# Substitutions in a minibinder against a phage protein

Phage protein target: MELNLKERAIIIYNLLWKYDSYVNLQTKESIKQKVDFTEEELEGISQYTGVDGNIYTQFSGALDLETTQNYEFTENEIIYLADKIMVLNATNRLNDEGMSMYAKIENIYSQIQAEKGFTKIGPWQYANAKELNNNYYNG

Starting binder: GKEDLLELMLKIFKHSPKKIREKYVEIAKENPEIMDILSKMEKLKDSDDPKDKEEYAKSHDELVEALGEAAGQDLTVIKMGPGPDSQDRN

A model of the two together, with the target as the first chain:
Amino acid sequence: MELNLKERAIIIYNLLWKYDSYVNLQTKESIKQKVDFTEEELEGISQYTGVDGNIYTQFSGALDLETTQNYEFTENEIIYLADKIMVLNATNRLNDEGMSMYAKIENIYSQIQAEKGFTKIGPWQYANAKELNNNYYNG
Amino acid sequence: GKEDLLELMLKIFKHSPKKIREKYVEIAKENPEIMDILSKMEKLKDSDDPKDKEEYAKSHDELVEALGEAAGQDLTVIKMGPGPDSQDRN
Repeated sequence: MELNLKERAIIIYNLLWKYDSYVNLQTKESIKQKVDFTEEELEGISQYTGVDGNIYTQFSGALDLETTQNYEFTENEIIYLADKIMVLNATNRLNDEGMSMYAKIENIYSQIQAEKGFTKIGPWQYANAKELNNNYYNG
Repeated sequence: GKEDLLELMLKIFKHSPKKIREKYVEIAKENPEIMDILSKMEKLKDSDDPKDKEEYAKSHDELVEALGEAAGQDLTVIKMGPGPDSQDRN
């Protein structure tokens, strides 16, 4: 998955939840080790709580915000990211970088499902050959 | 006191990386302008008066700007919109 620094920040700050199941916390830590900020990057990243109670992230102009790097995630890590980005979408918490993350995660998730022989029938919705036959040829 | 003002600042930046929080503490201790902004905010923080709330919000923006400038973060600062709750970076 090609990610810039802003997209890595979406993962780190918005998708790696503090409270979760034991298995999800293990998966979260594996993802964090892959995408975590370097010490140099952290020196240019700050967060503050606005008067509205929302958390804002600031990036120093010395940081490269746009150049992407490739990150390889396991199937379980993609499932984790998919579950979390679907929650952000359902709760109206996507920003522009969140929209980009949504599209990238959905694309890889669909590739994983296609490799398993599933056909995409909608957003996050997949059917195997049996389900397609029942809906299309048996009805 | 001065300790109360630093505590107010740290509450605002509690989600920032530890190195940034430590840097901001040192900047605030050496910068009377920042301490004056914090003192003003401390006096206004509990008021229900709409004028005081507006002045608090203005001072909050001034604090963020002044700390960013003093920390050398004023070259190009990009604000991301409101984010959901997540892990703190230590």

Every structure and outcome here was computed, and none was measured.

## V64F and S86T

This mutant came out far behind the starting design in the prediction. The binder's Val64, in helix 4, had rested against target Tyr48, and its loop residue Ser86 had hydrogen-bonded to the backbone of target Tyr13. Both replacements were bulkier, so crowding was possible, but the modelled complex was too uncertain to show it.

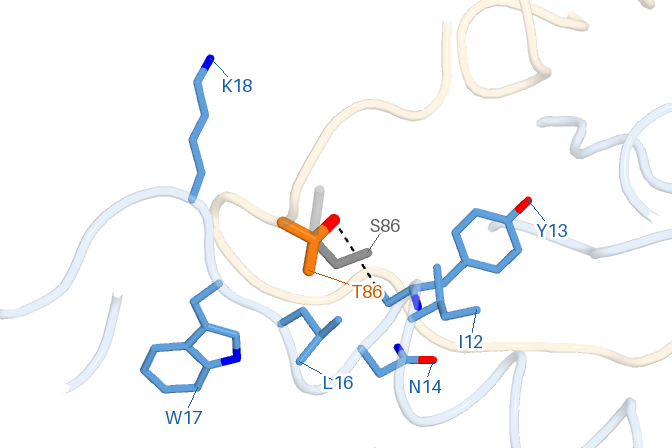
S86T near target Tyr13 and Asn14, with the old side chain gray, the new one orange and target residues blue. Only one of the repeated predictions is pictured each time, with dashes for its possible hydrogen bonds; the description keeps to bonds found in a majority of the models.

## S16H and A57M

By the model, this pair was much less likely to bind. The binder's loop residue Ser16 had hydrogen-bonded to the backbone of target Gln47, while Ala57, in helix 4, met target Val51. Larger side chains may have fitted poorly, though no reliable placement emerged.

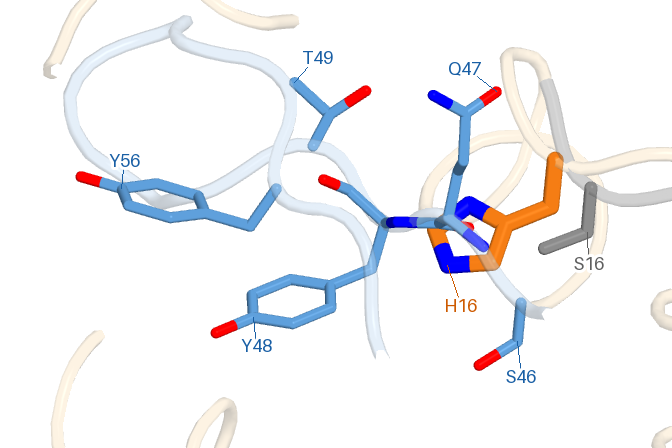
S16H near target Gln47 and Tyr48, with the mutant laid onto the parent's pose.

## I12Y and S16T

The modelled interaction got weaker. Binder Ile12, in helix 1, had shared a backbone hydrogen bond with target Thr49, and Ser16 was again replaced by something larger. The binding geometry was uncertain, leaving the cause unresolved.

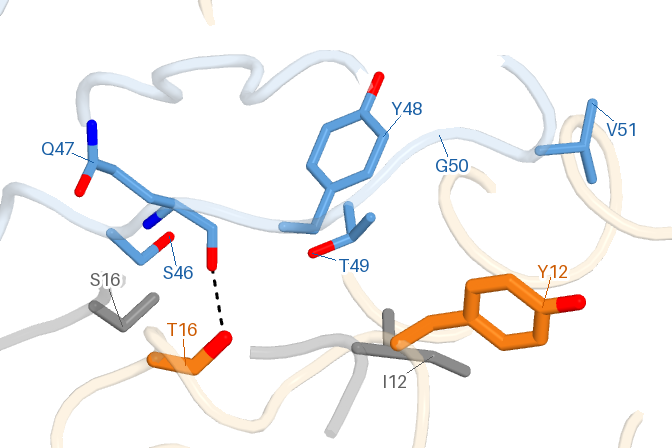
I12Y and S16T beside target Gln47, Tyr48 and Thr49.

## I78Y and R89Y

These substitutions in the binder's C-terminal loop were computed to be favorable, and the mutant became the parent. Ile78 had only grazed the target, whereas Tyr78 lay against target Lys6, Phe59 and Glu97 and made a backbone hydrogen bond with Thr57.

Binder Arg89 had formed a salt bridge with target Asp36 but sat near the like-charged Lys32. Tyr89 hydrogen-bonded to Asp36 instead, kept target Ile12, Tyr13 and Leu42, and added Phe37. Fuller contact or relief of repulsion could have explained the gain.

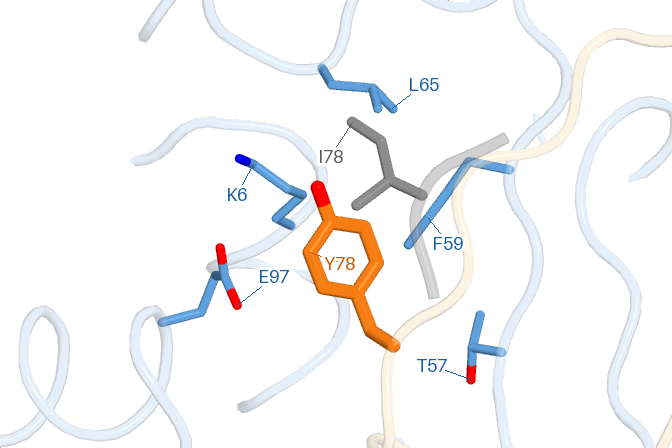
I78Y near target Lys6, Phe59 and Glu97, with the old binder laid onto the new pose.

## Q73F and P82M

This mutant came out ahead in the prediction and took over as parent. In the same loop, binder Gln73 had made little contact, but Phe73 spread across target Gly44, Ile45, Ser46, Gln58, Phe59 and Ser60. A flat ring plausibly suited this surface, where small residues left the backbone accessible.

Binder Pro82 had touched target Ile55. The longer, flexible Met82 reached target Leu88, Leu94, Asn95 and Asn14, with a backbone hydrogen bond to the last. Binder Gly72 and Asp74 also paired with the backbones of target Gly61 and Phe59, respectively, Asp74 replacing Thr76.

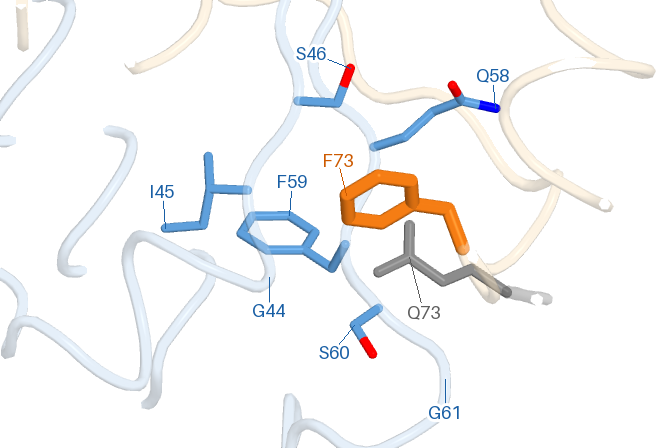
Q73F against target Gly44, Ser46, Gln58 and Ser60.

## K19R and L75I

The pair was computed to be unfavorable. In binder helix 2, Arg19 preserved lysine's salt bridge with target Glu43, while loop position 75 only brushed target Gln58 with either residue. However, the backbone bonds from binder Gly72 and Asp74 disappeared, perhaps because isoleucine's branching near the main chain disturbed the loop.

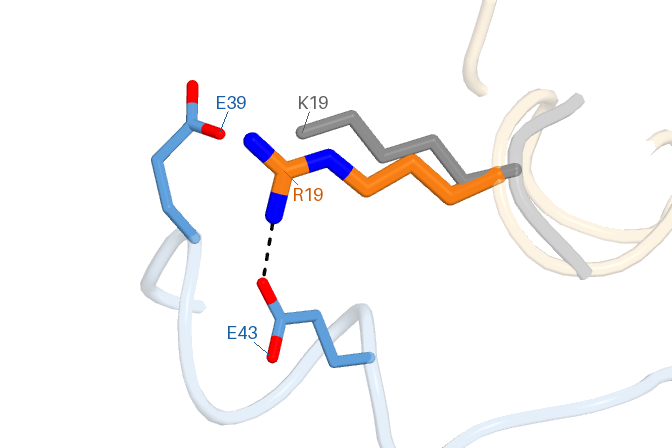
K19R near target Glu39 and Glu43.

## D74E and D85G

Here the mutant fell behind the parent in the prediction. Binder Glu74 kept the backbone bond to target Phe59 and also touched Gly61. Further along the loop, Asp85 had made a backbone bond with target Lys18 and leaned on Tyr19; glycine lost both and may have loosened the chain.

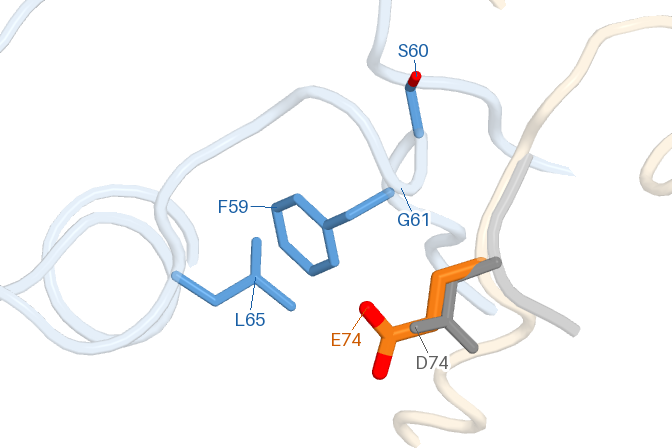
D74E near target Phe59, Ser60 and Gly61.

## F73Q and Y78I

Reverting these two loop positions weakened the modelled interaction. Of the broad patch covered by binder Phe73, glutamine retained only target Ser60. Binder Ile78 still reached target Lys6 and Phe59, kept the Thr57 backbone bond and touched Glu97, so losing the ring at 73 seemed the likelier cause.

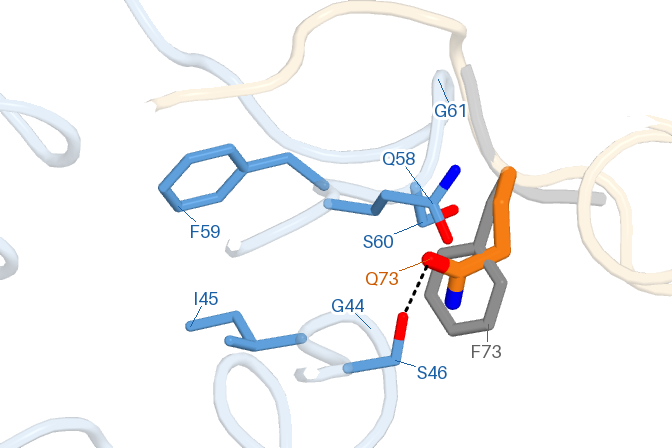
F73Q beside target Gly44, Ser46 and Ser60.

## F73Q and M80L

The model rated this mutant less likely to bind. Binder Gln73 again left its patch uncovered, and the flanking backbone bonds vanished. In the same loop, Met80 had nestled among target Ala9, Ile10, Tyr13, Thr57 and Phe59. The shorter leucine lost Ala9, Tyr13 and a backbone bond with target Ile55, although its backbone bonded to Asn14.

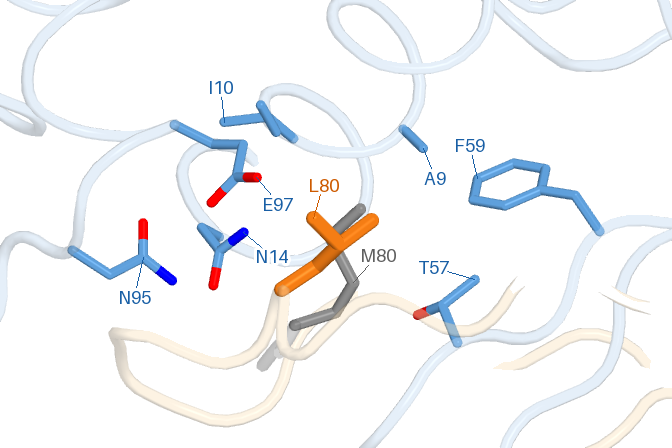
M80L among target Ala9, Ile10, Thr57 and Phe59.

## F13A and Y78L

This combination was computed to be unfavorable. In binder helix 1, alanine gave up Phe13's contact with target Tyr48. Binder Leu78 kept target Phe59 and the Thr57 bond, exchanging Lys6 for Ile10 and Glu97. With position 78 still engaged, the missing ring at 13 was a plausible explanation.

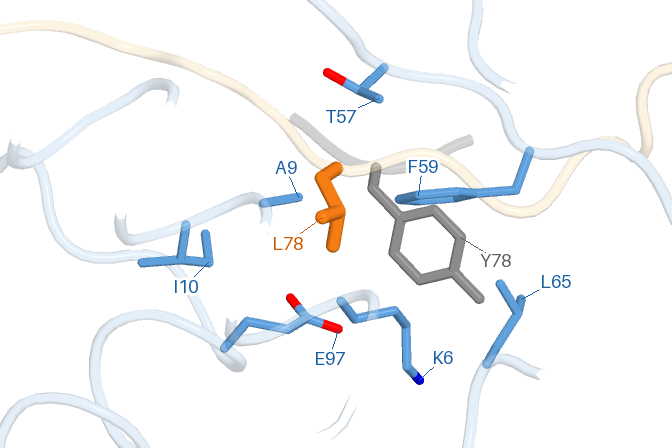
Y78L near target Lys6, Ile10, Phe59 and Glu97.

## K79R and Y89N

The prediction hardly moved, and the parent stayed. In the binder's loop, Arg79 kept lysine's contacts with target Asn54, Tyr56 and Asn95 but approached the positive Arg93. Asn89 lost nearly all of tyrosine's contacts, including the hydrogen bond to target Asp36. This suggested that Tyr89 was dispensable, unless Arg79 compensated.

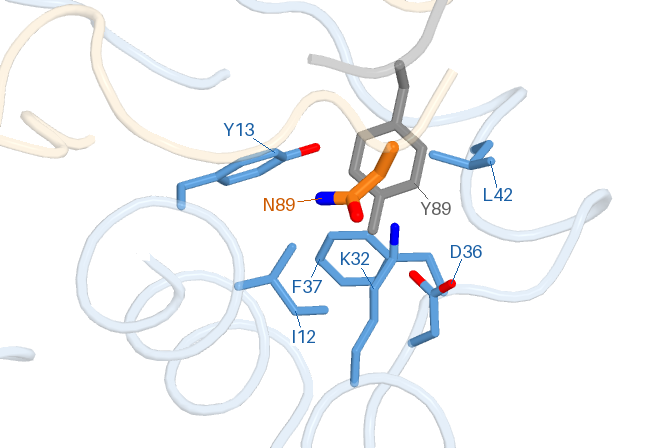
Y89N near target Tyr13, Asp36 and Leu42.

## V64H and Y78A

The modelled interaction became much weaker. Binder His64 stayed against target Tyr48 and even added a hydrogen bond to it. Ala78 retained the backbone bond with target Thr57 but lost Lys6 and Phe59. Stripping that side chain may have been costly, though a larger residue at 64 had also featured in an earlier steep drop.

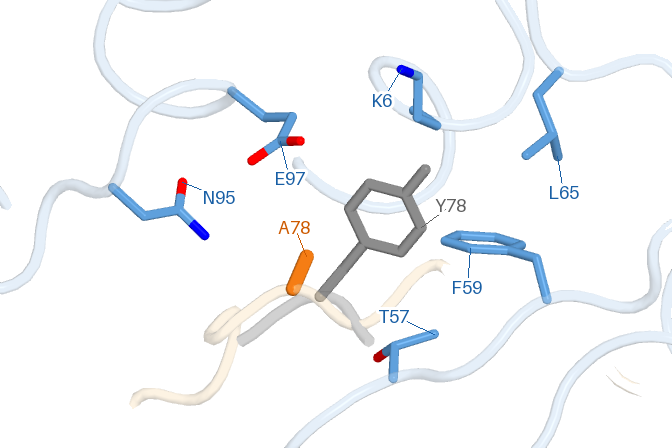
Y78A near target Lys6, Thr57 and Phe59.

## F13Y and I20V

This mutant came out ahead in the prediction and became the parent. Binder Tyr13 met target Tyr48 as phenylalanine had, and Val20, in helix 2, kept isoleucine's contacts with target Glu43 and Ser46. Elsewhere, binder Met82 gained a backbone bond to target Arg93 while Gly81 lost one to Asn14. The contacts did not clearly explain the improvement.

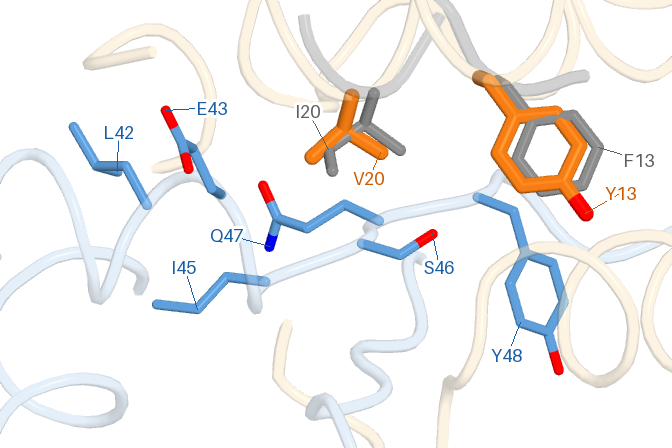
F13Y and I20V near target Glu43, Ser46 and Tyr48.

## R21K and H60Q

The computed outcome was about level, so neither substitution was kept. Binder position 21, in helix 2, had no stable target contact with either residue. In helix 4, Gln60 lost histidine's contacts with target Tyr48, Gly50 and Val51 but preserved its hydrogen bond to the Thr49 backbone, which may have mattered more than the ring.

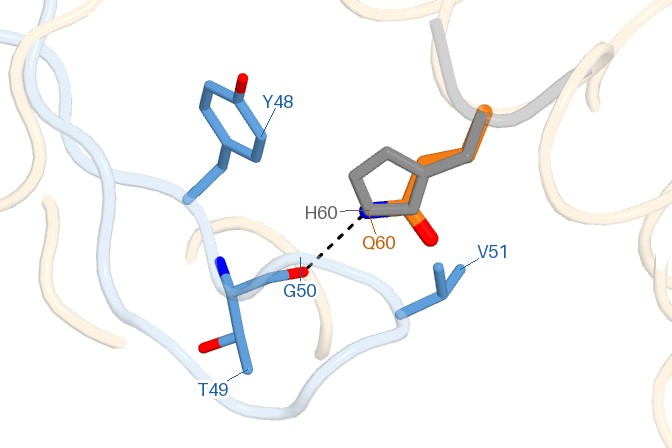
H60Q near target Tyr48, Thr49 and Val51.

## H15E and F73Y

By the model, binding became less likely. The binder's loop position 15 touched target Ile55 before and after, but now carried a negative charge. Tyr73 hydrogen-bonded to the backbone of target Glu43 while losing Ile45, Gln58 and Phe59. Its hydroxyl may have shifted the ring, though the charge at 15 could also have contributed.

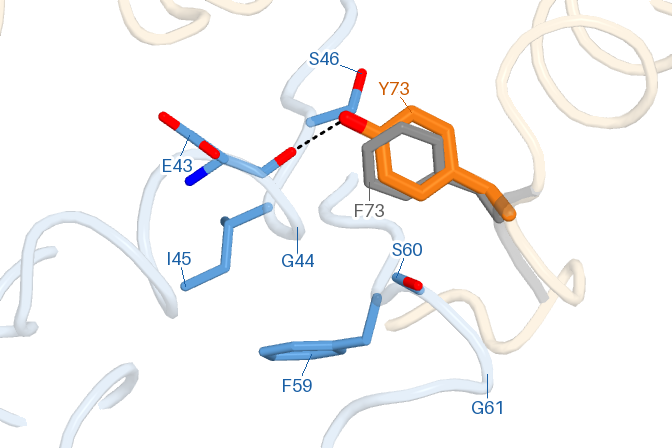
F73Y near target Glu43, Ile45 and Phe59.

## M80L and Q87V

These loop substitutions left the prediction essentially unchanged and were not carried forward. Binder Leu80 lost target Ala9, Ile10 and the Ile55 backbone bond. Gln87 had only skimmed target Tyr13, whereas Val87 met target Ile12, Leu16 and Lys32 and formed a backbone bond with Leu16. The gains and losses may have cancelled.

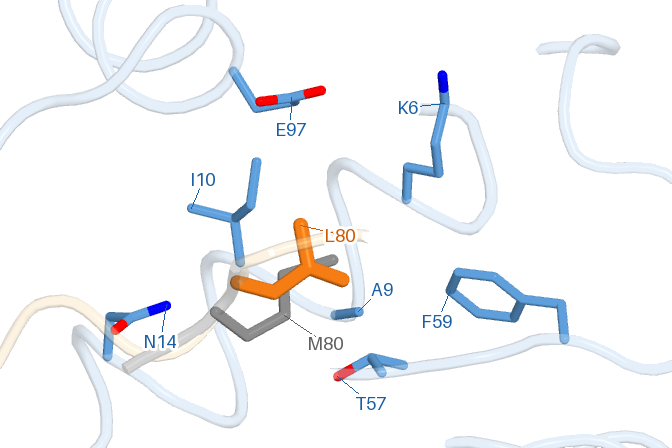
M80L near target Ala9, Ile10, Thr57 and Phe59.

## The resulting design

The best design carried F13Y, I20V, Q73F, I78Y, P82M and R89Y. It came out far ahead of the start in the prediction, with a confidently modelled interface.

Final binder: GKEDLLELMLKIYKHSPKKVREKYVEIAKENPEIMDILSKMEKLKDSDDPKDKEEYAKSHDELVEALGEAAGFDLTVYKMGMGPDSQDYN

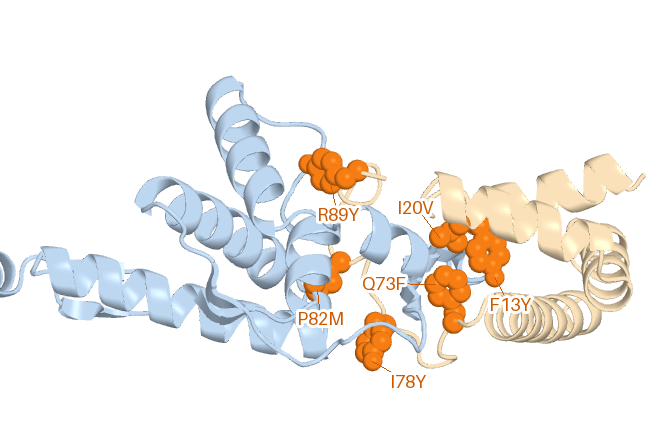
The final complex, with the target pale blue, the binder pale orange and the changed side chains as orange spheres.

## What this target wants from a binder

Substitutions came in pairs, so individual preferences remained inferences. The predictions favored a binder loop hydrogen-bonded along the target backbone from Ile55 to Gly61 and anchored by large, mostly nonpolar side chains. These were phenylalanine at 73 over target Gly44 and Ser46, tyrosine at 78 by target Lys6 and Phe59, and methionines at 80 and 82 near target Ile10 and Leu88, respectively.

Around target Gln47 to Val51, the predictions favored an aromatic residue at binder position 13, small residues at 16, 57 and 64, and a side chain at 60 able to hydrogen-bond to the Thr49 backbone. Position 89 appeared tolerant.

They argued against enlarging those small residues, trimming 13 or 78 to alanine, replacing Phe73, or disturbing the loop's backbone pairing. An extra hydrogen bond, as with His64 or Tyr73, did not ensure stronger predicted binding.